Interviewer: The target is a lantibiotic biosynthesis protein from Clostridium, possibly just one domain of it.

Target sequence: MNKKNITMYIVTSFTITCSILLMGCSKVTQLIDTGKKNLEISKTLPDYTLDETNFKEISIDNKIYTINEECINQNDLEAPIGKISKEFTIDENNNVLNKDELTKIYVIPNEKSEEKRIHLIFGWIYSIKSTDSNEFIAINVNNEYKLATIKK

Starting minibinder sequence: SSSSSSSSSEEVEEEKEELEKKFEKKRKKYIETLELLEGMILELRKENSDSSFNKFLLKFAKFLYKIVFKSFSNFRTIYEKKLQKIMKKLQ

Folding the sequences together gives this model.
């Protein structure tokens, strides 16, 4: 009798505690929903064109930017102003690997191969604080925000 | 084409096509998930609250981005291994 009553109080207390924790999860869910809304708005961002022969130049209209090795601190980013939103697998010479090349290059899992495979994910393009976007922009490449500078 | 010369080859080609469909679907999901996380990170930076909870959420979203990015790289490796096995059957 006493052990059953104690068990019931423990279960009731656990249920109340879980309900309070679910209120915290609800706030996380609200932030995720906000992110989804921003993603939907951001899908209207202008499409920049990537030069798929070198992966170093991006363009929109008559402006061509060269992607530099310099990284921009995420805190120095302002607003998204465009997107590429594409991924590629390339070799050391920037050649896109087709299906036949993928099967030839990949030999041994978890070991270094003679030929490197580089996976590139191009995301959004941002303006940079205190700079002119006609001169300088940032592009997300593999979770790094790389400086891109106008080419002439 | 149901000819005798294509029966074993046809099964392997179907396996290849199914793998390619699954890969493309999942690749698209990975990219969409990374963009979702980019949107969340952007929104969390725009908030003017300095609360410890908002700072935690920003760090957590950045952490999730890194995990999803690494998961995509691992998925790509698994796909390449499976494709290699199928392509050997076609030789």

Designer: Everything said here about structures and binding comes from computed predictions rather than measurements.

Interviewer: The first design is E20Q/R27N/K81Q. Binder E20 forms a salt bridge with target K99, R27 rests against target E87, and K81 has no lasting contact. True or false: these swaps change binding very little.

Designer: False; predicted binding deteriorates, so the starting sequence remains the parent. No reliable placement emerges for the binder. Removing charges that complement the target may hurt, but the swaps cannot be judged separately.

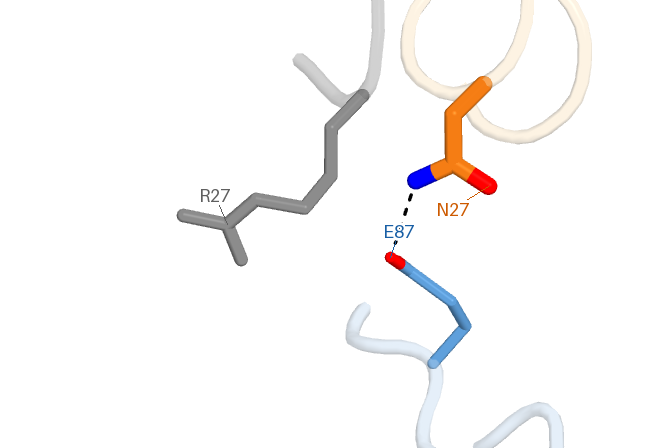
R27N beside target E87, with the old side chain in gray, the new one in orange and target residues in blue. These views use one predicted model apiece and draw its polar contacts as dashes; the discussion ignores those that don't recur across predictions.

Interviewer: E38, in the binder's first helix, packs against target W124 and hydrogen-bonds to Y126 and N140. How would binding shift with E38L?

Designer: It would likely weaken sharply, and the model cannot place the binder with confidence. Leucine's side chain makes no hydrogen bonds, so it presumably leaves those polar partners unsatisfied.

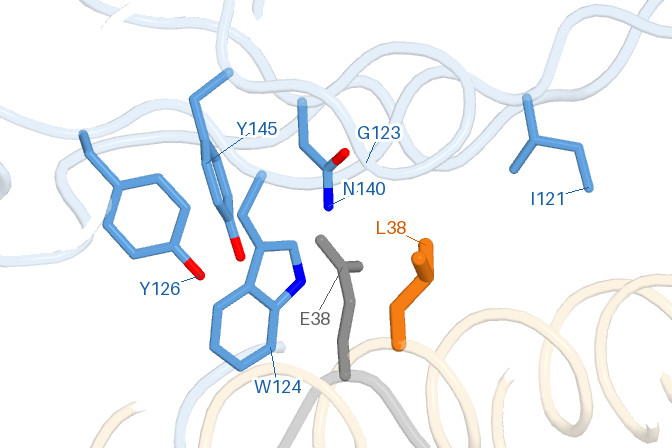
E38L with target W124, Y126 and N140.

Interviewer: Binder L44 sits against target L31, and F53 against target K27. Rate L44H/F53Q as a modification.

Designer: Neutral, most likely, so the parent stays. H44 only grazes target L31, while Q53 hydrogen-bonds to target Q30. The new bond may offset the lost packing, or these positions may matter little.

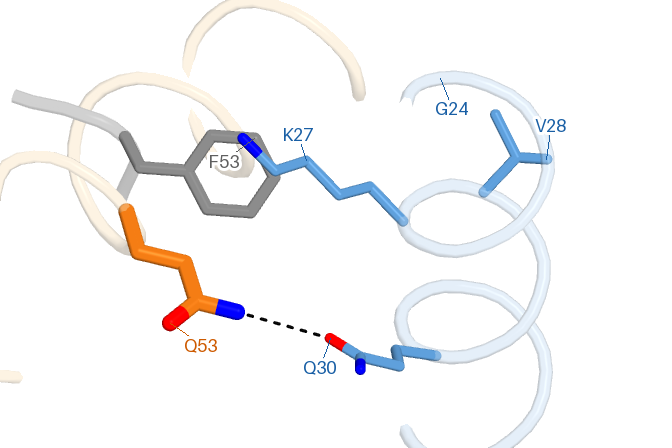
F53Q with target K27 and Q30.

Interviewer: Binder L36 lies against target G35 and K36, and L57 against target L31. Could L36S/L57T give a tighter hold?

Designer: No, the predicted hold stays similar, and neither swap is kept. S36 makes a backbone hydrogen bond with target N38, T57 has no stable contact, and binder E35 gains a bond to target S42. Neither leucine seems essential.

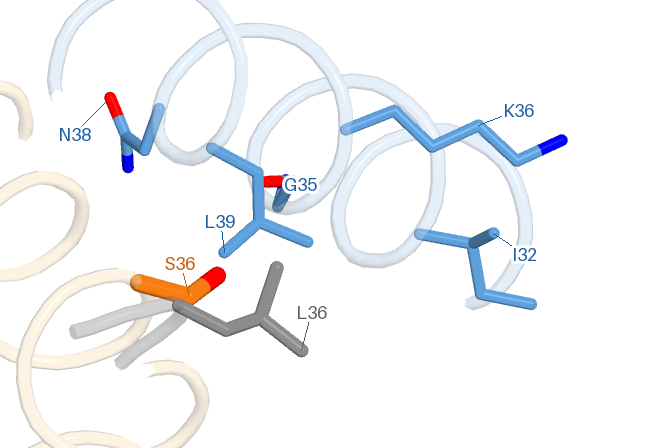
L36S with target G35, K36 and N38.

Interviewer: In the second helix, Y65 hydrogen-bonds to target N140 and touches N143. E80 packs against target L102 and R117, forming a salt bridge with the arginine. Is Y65N/E80M bad news?

Designer: No, the prediction is neutral, and the parent is unchanged. N65 hydrogen-bonds to target N143, M80 just brushes target T89 and R117, and binder E35 again reaches target S42. The new bonds may compensate for the lost ones.

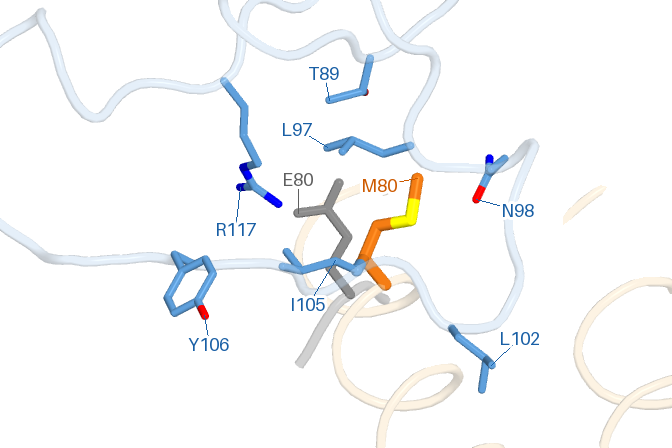
E80M with target T89, L102 and R117.

Interviewer: Back to binder L36, against target G35 and K36. True or false: L36F makes little difference.

Designer: False; predicted binding improves, and this becomes the parent sequence. F36 lies against target G35 and L39. Binder E35 gains hydrogen bonds to target S42 and W124, and L42 meets target Y126, although R76 loses its bond to target T89. Glycine leaves an open patch on a helix, and a flat ring may cover it better than leucine or serine.

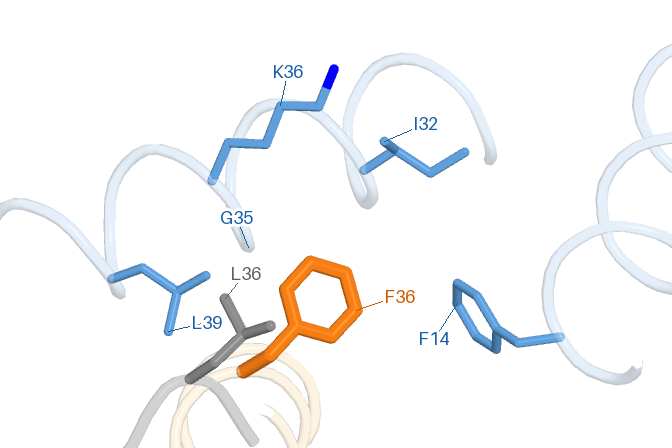
L36F with target G35, K36 and L39.

Interviewer: In this parent, binder E80 hydrogen-bonds to target T89 and H119 and pairs with R117. What would E80A do to binding?

Designer: It would likely weaken, so glutamate stays. A80 hardly reaches target R117, and binder K88 and Q91 lose contact with target Y106, though R76 regains its bond to T89. Methionine was tolerated alongside Y65N in the earlier parent, so lost length may matter as well as lost charge.

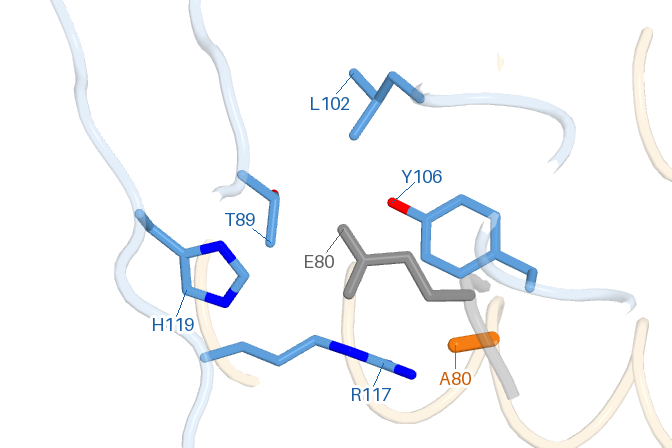
E80A with target T89, R117 and H119.

Interviewer: Binder V68, in the second helix, only skims target I10. How do you rate V68L?

Designer: Harmful, most likely, and it is dropped. L68 finds no lasting contact, and the binder shifts, gaining some contacts but losing those of R45, S73 and R76 with target N75, H119 and E87, respectively. The local contacts don't explain why it moves.

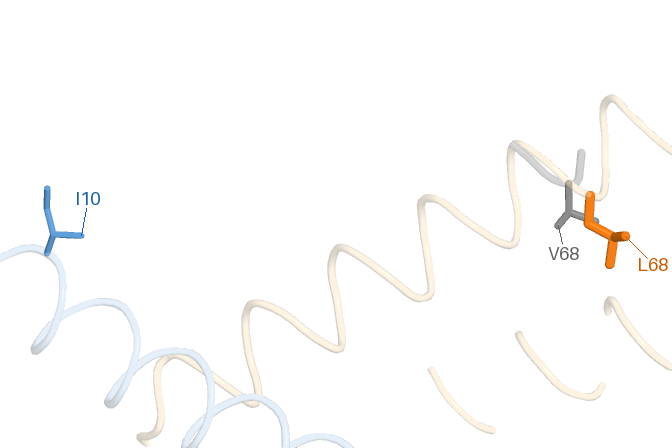
V68L with target I10.

Interviewer: Binder I31 makes glancing contact with target S85 and E87. Could I31H tighten the hold?

Designer: Yes, a tighter hold is predicted, and H31 joins the parent. It packs against target S85 and K86 and hydrogen-bonds to E87. Binder R76 recovers its bond to target T89, while E35 loses its bond to target W124. This stretch of target strand is polar, so a ring that can donate a hydrogen bond plausibly suits it better than isoleucine.

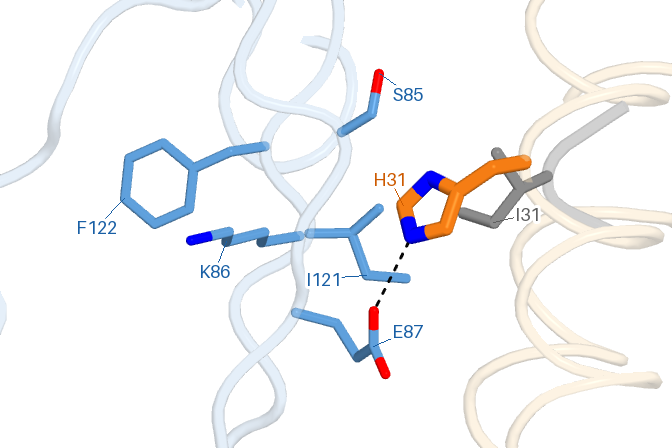
I31H with target S85, K86 and E87.

Interviewer: Binder E38 bonds to target Y126 and N140, Y79 brushes target K99, and K81 has no regular partner. Does E38W/Y79F/K81R spell trouble?

Designer: Yes, predicted binding suffers badly, so the parent stands. The model finds no dependable arrangement for the complex. Given E38L, I suspect the bulky tryptophan, which cannot accept hydrogen bonds as glutamate does, but the other swaps may contribute.

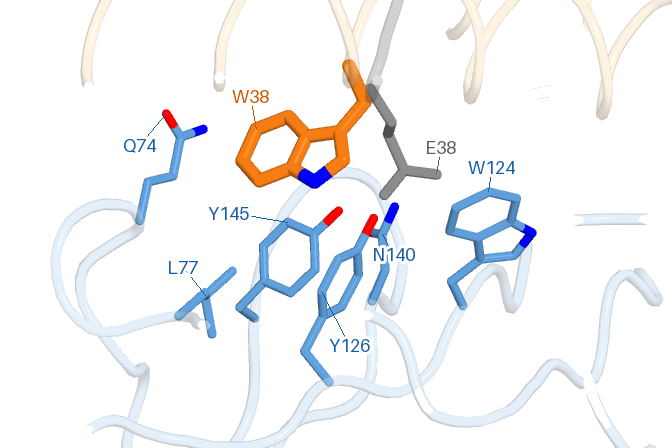
E38W with target W124, Y126 and N140.

Interviewer: Binder E35 hydrogen-bonds to target S42 and S85 and touches W124. F56 has no consistent contact, and Q84 bonds to the backbone of target Y106. True or false: E35D/F56A/Q84E leaves binding much as it is.

Designer: False; computed binding improves, and all three swaps enter the parent. D35 bonds to target S85 and W124, A56 still has no partner, and E84 bonds to target Y106 and forms a salt bridge with R117. The binder shifts, with E38 now bonding to the backbone of target W124 and K62 to target Q74. The shorter acid may seat the helix better, and the new charge pair may help, but the credit cannot be divided.

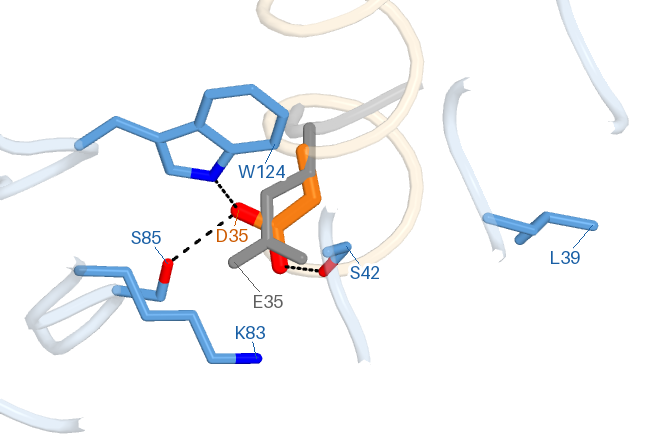
E35D with target S42, S85 and W124.

Interviewer: Binder G39 lightly touches target N38 and W124, and M87 rests on target T103. How would binding respond to G39Q/M87L?

Designer: It would probably weaken greatly, so both are discarded. Q39 packs against target N38 and W124 and bonds to Y126, while L87 keeps the T103 contact. But binder H31 and D35 lose bonds to target S85, and E38 loses its bond to the W124 backbone. A side chain at position 39 may wedge those neighbors away, though M87L could share the blame.

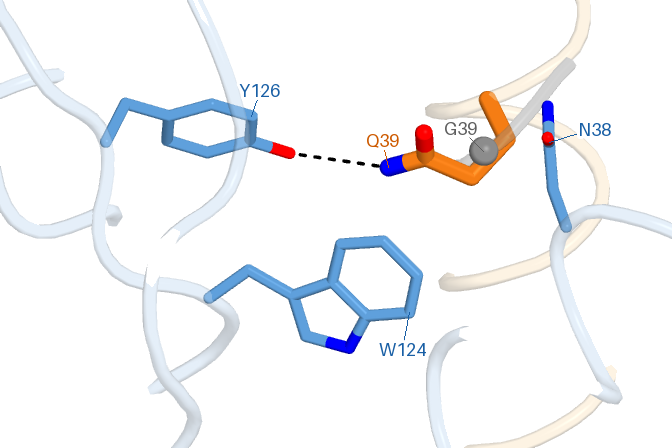
G39Q with target N38, W124 and Y126.

Interviewer: Binder D35 touches target S42 and hydrogen-bonds to S85 and W124. What is your rating for D35N?

Designer: Very harmful, most likely, so aspartate stays. N35 keeps its bond to target W124 but loses S85 and S42. Asparagine is nearly the same size, but is neutral and trades an accepting oxygen for a donating group. Since glutamate also bonds to target S85, the site appears to want a carboxylate.

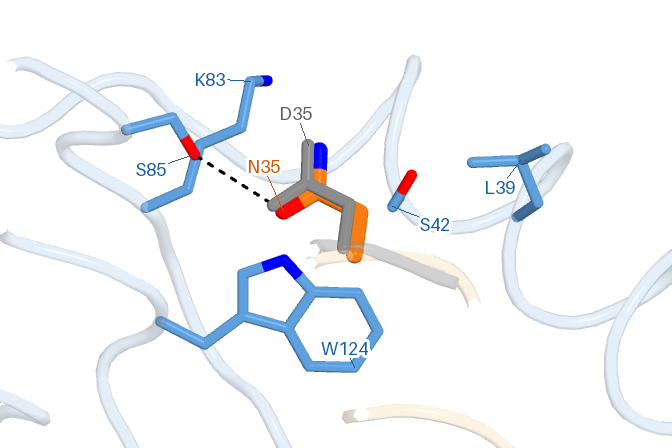
D35N with target S42, S85 and W124.

Interviewer: Binder D35 bonds to target S85 and W124, E38 to target W124, Y126 and N140, and F72 lies against target E87 and I121. Could D35A/E38R/F72V strengthen the grip?

Designer: No, a far looser grip is predicted, and the parent stays. The binder moves. A35 touches target W124 and makes a backbone bond with N38, R38 keeps only the bond to target N140, and V72 retains the old partners. Losing both acids is the probable cause, since replacing either alone is costly.

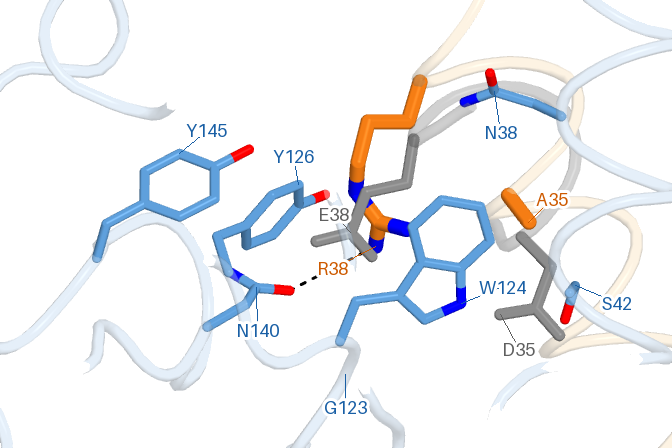
E38R and D35A with target N38, W124, Y126 and N140.

Interviewer: Take the same binder E38, bonded to target W124, Y126 and N140. Is E38M bad news?

Designer: Yes, modelled binding suffers heavily, and the swap is rejected. M38 merely packs against target Y145, the binder shifts, and its D35 loses the bond to target S85. Methionine has roughly glutamate's reach, which suggests that the polar tip is what counts.

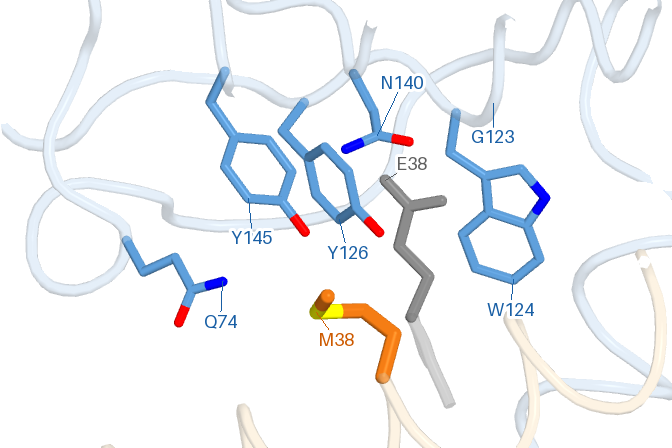
E38M with target W124, Y126, N140 and Y145.

Interviewer: Binder L42 packs against target P80, while L57 now has no steady partner. True or false: L42F/L57A hardly affects binding.

Designer: False; predicted binding improves, and both swaps pass into the parent. F42 spreads across target E78, A79, P80 and Y126, A57 grazes target L31, and binder E38 adds contact with target G123. Aromatic rings pack well against proline and tyrosine, so F42 is the likelier contributor, though it never appears without A57.

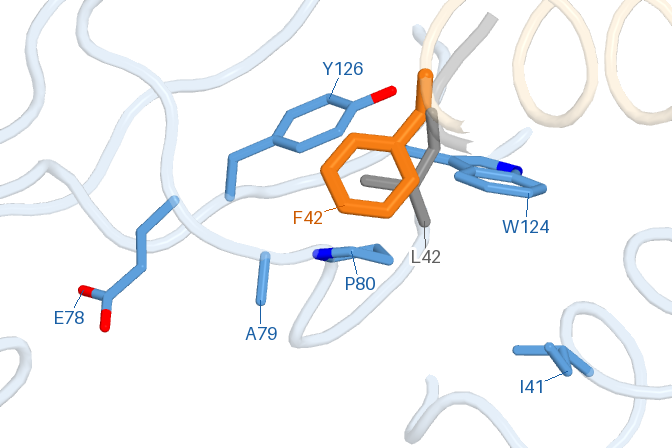
L42F with target E78, A79, P80 and Y126.

Interviewer: Binder H31 packs against target S85 and K86, bonding to the S85 backbone and to E87. E43 touches target T34 and N38, and F60 touches target T17. Where would H31R/E43Q/F60A take binding?

Designer: It would probably not shift, so the parent is retained. R31 forms a salt bridge with target E87 and bonds to the F122 backbone. Q43 keeps target T34, A60 loses contact, and binder D35 loses its bond to target S85. Gains and losses may cancel, with arginine taking over histidine's role as a donor.

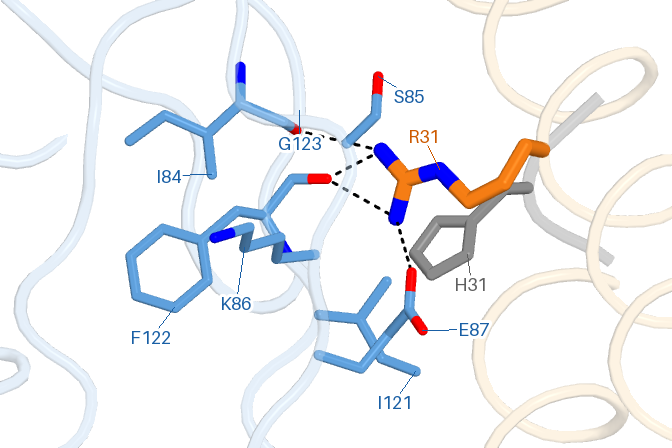
H31R with target S85, E87 and F122.

Interviewer: Binder G39 makes a backbone hydrogen bond with target N38, E43 lies against target T34 and N38, and M87 against target T103. Rate G39R/E43L/M87I.

Designer: Harmful, most likely, so none is kept. R39 packs against target L39 and W124, L43 against N38, and I87 against T103. The binder shifts, and its E38 and F42 both lose packing against target Y126. Crowding at position 39 is again plausible, but both designs that replace the glycine also replace M87.

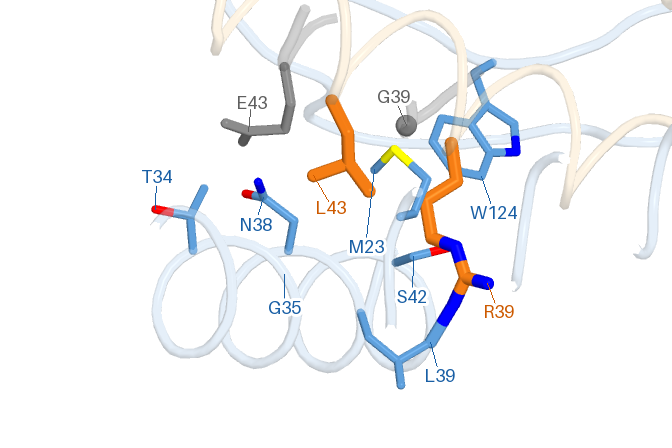
G39R and E43L with target T34, N38, L39 and W124.

Interviewer: Which design comes out best overall?

Designer: The one carrying I31H/E35D/L36F/L42F/F56A/L57A/Q84E. It is predicted to bind far better than the start, and its modelled interface is confident.

Final sequence: SSSSSSSSSEEVEEEKEELEKKFEKKRKKYHETLDFLEGMIFELRKENSDSSFNKAALKFAKFLYKIVFKSFSNFRTIYEKKLEKIMKKLQ

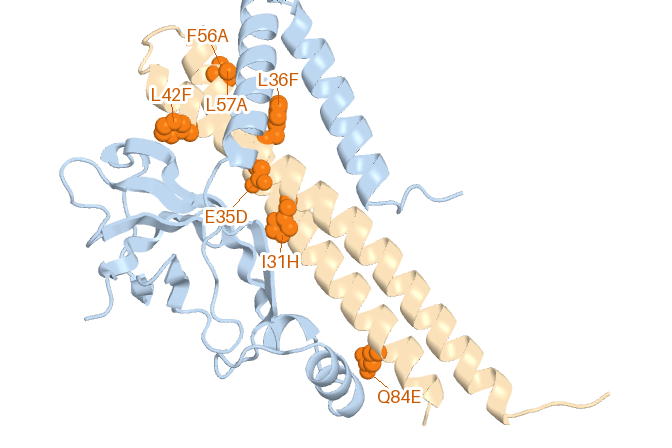
The whole final complex, with the target in pale blue, the binder in pale orange and side chains that differ from the start as orange spheres.

Interviewer: So what does this target want from a binder?

Designer: Above all, the predictions favor two acids on the binder's first helix: E38, bonding to target W124, Y126 and N140, and a carboxylate at 35, with aspartate in the best design, bonding to target S85 and W124. Around them, they favor a hydrogen-bond donor such as histidine at 31, facing target E87, and phenylalanine at 36, over target G35. Phenylalanine at 42 probably helps too, against target P80 and Y126.

On the second helix, the favored design has glutamate at 80, reaching target T89, H119 and R117, and at 84, beside target Y106, though the latter is never judged alone. Binder positions 44, 53, 57 and 60 look more forgiving.

The predictions argue against hydrophobic or positive residues at binder position 38, an amide at 35, alanine at 80 and leucine at 68. More tentatively, they favor keeping G39, M87 and the charges of E20 and R27. New contacts are a poor trade when they appear to disturb the bonds made by the binder's D35 and E38.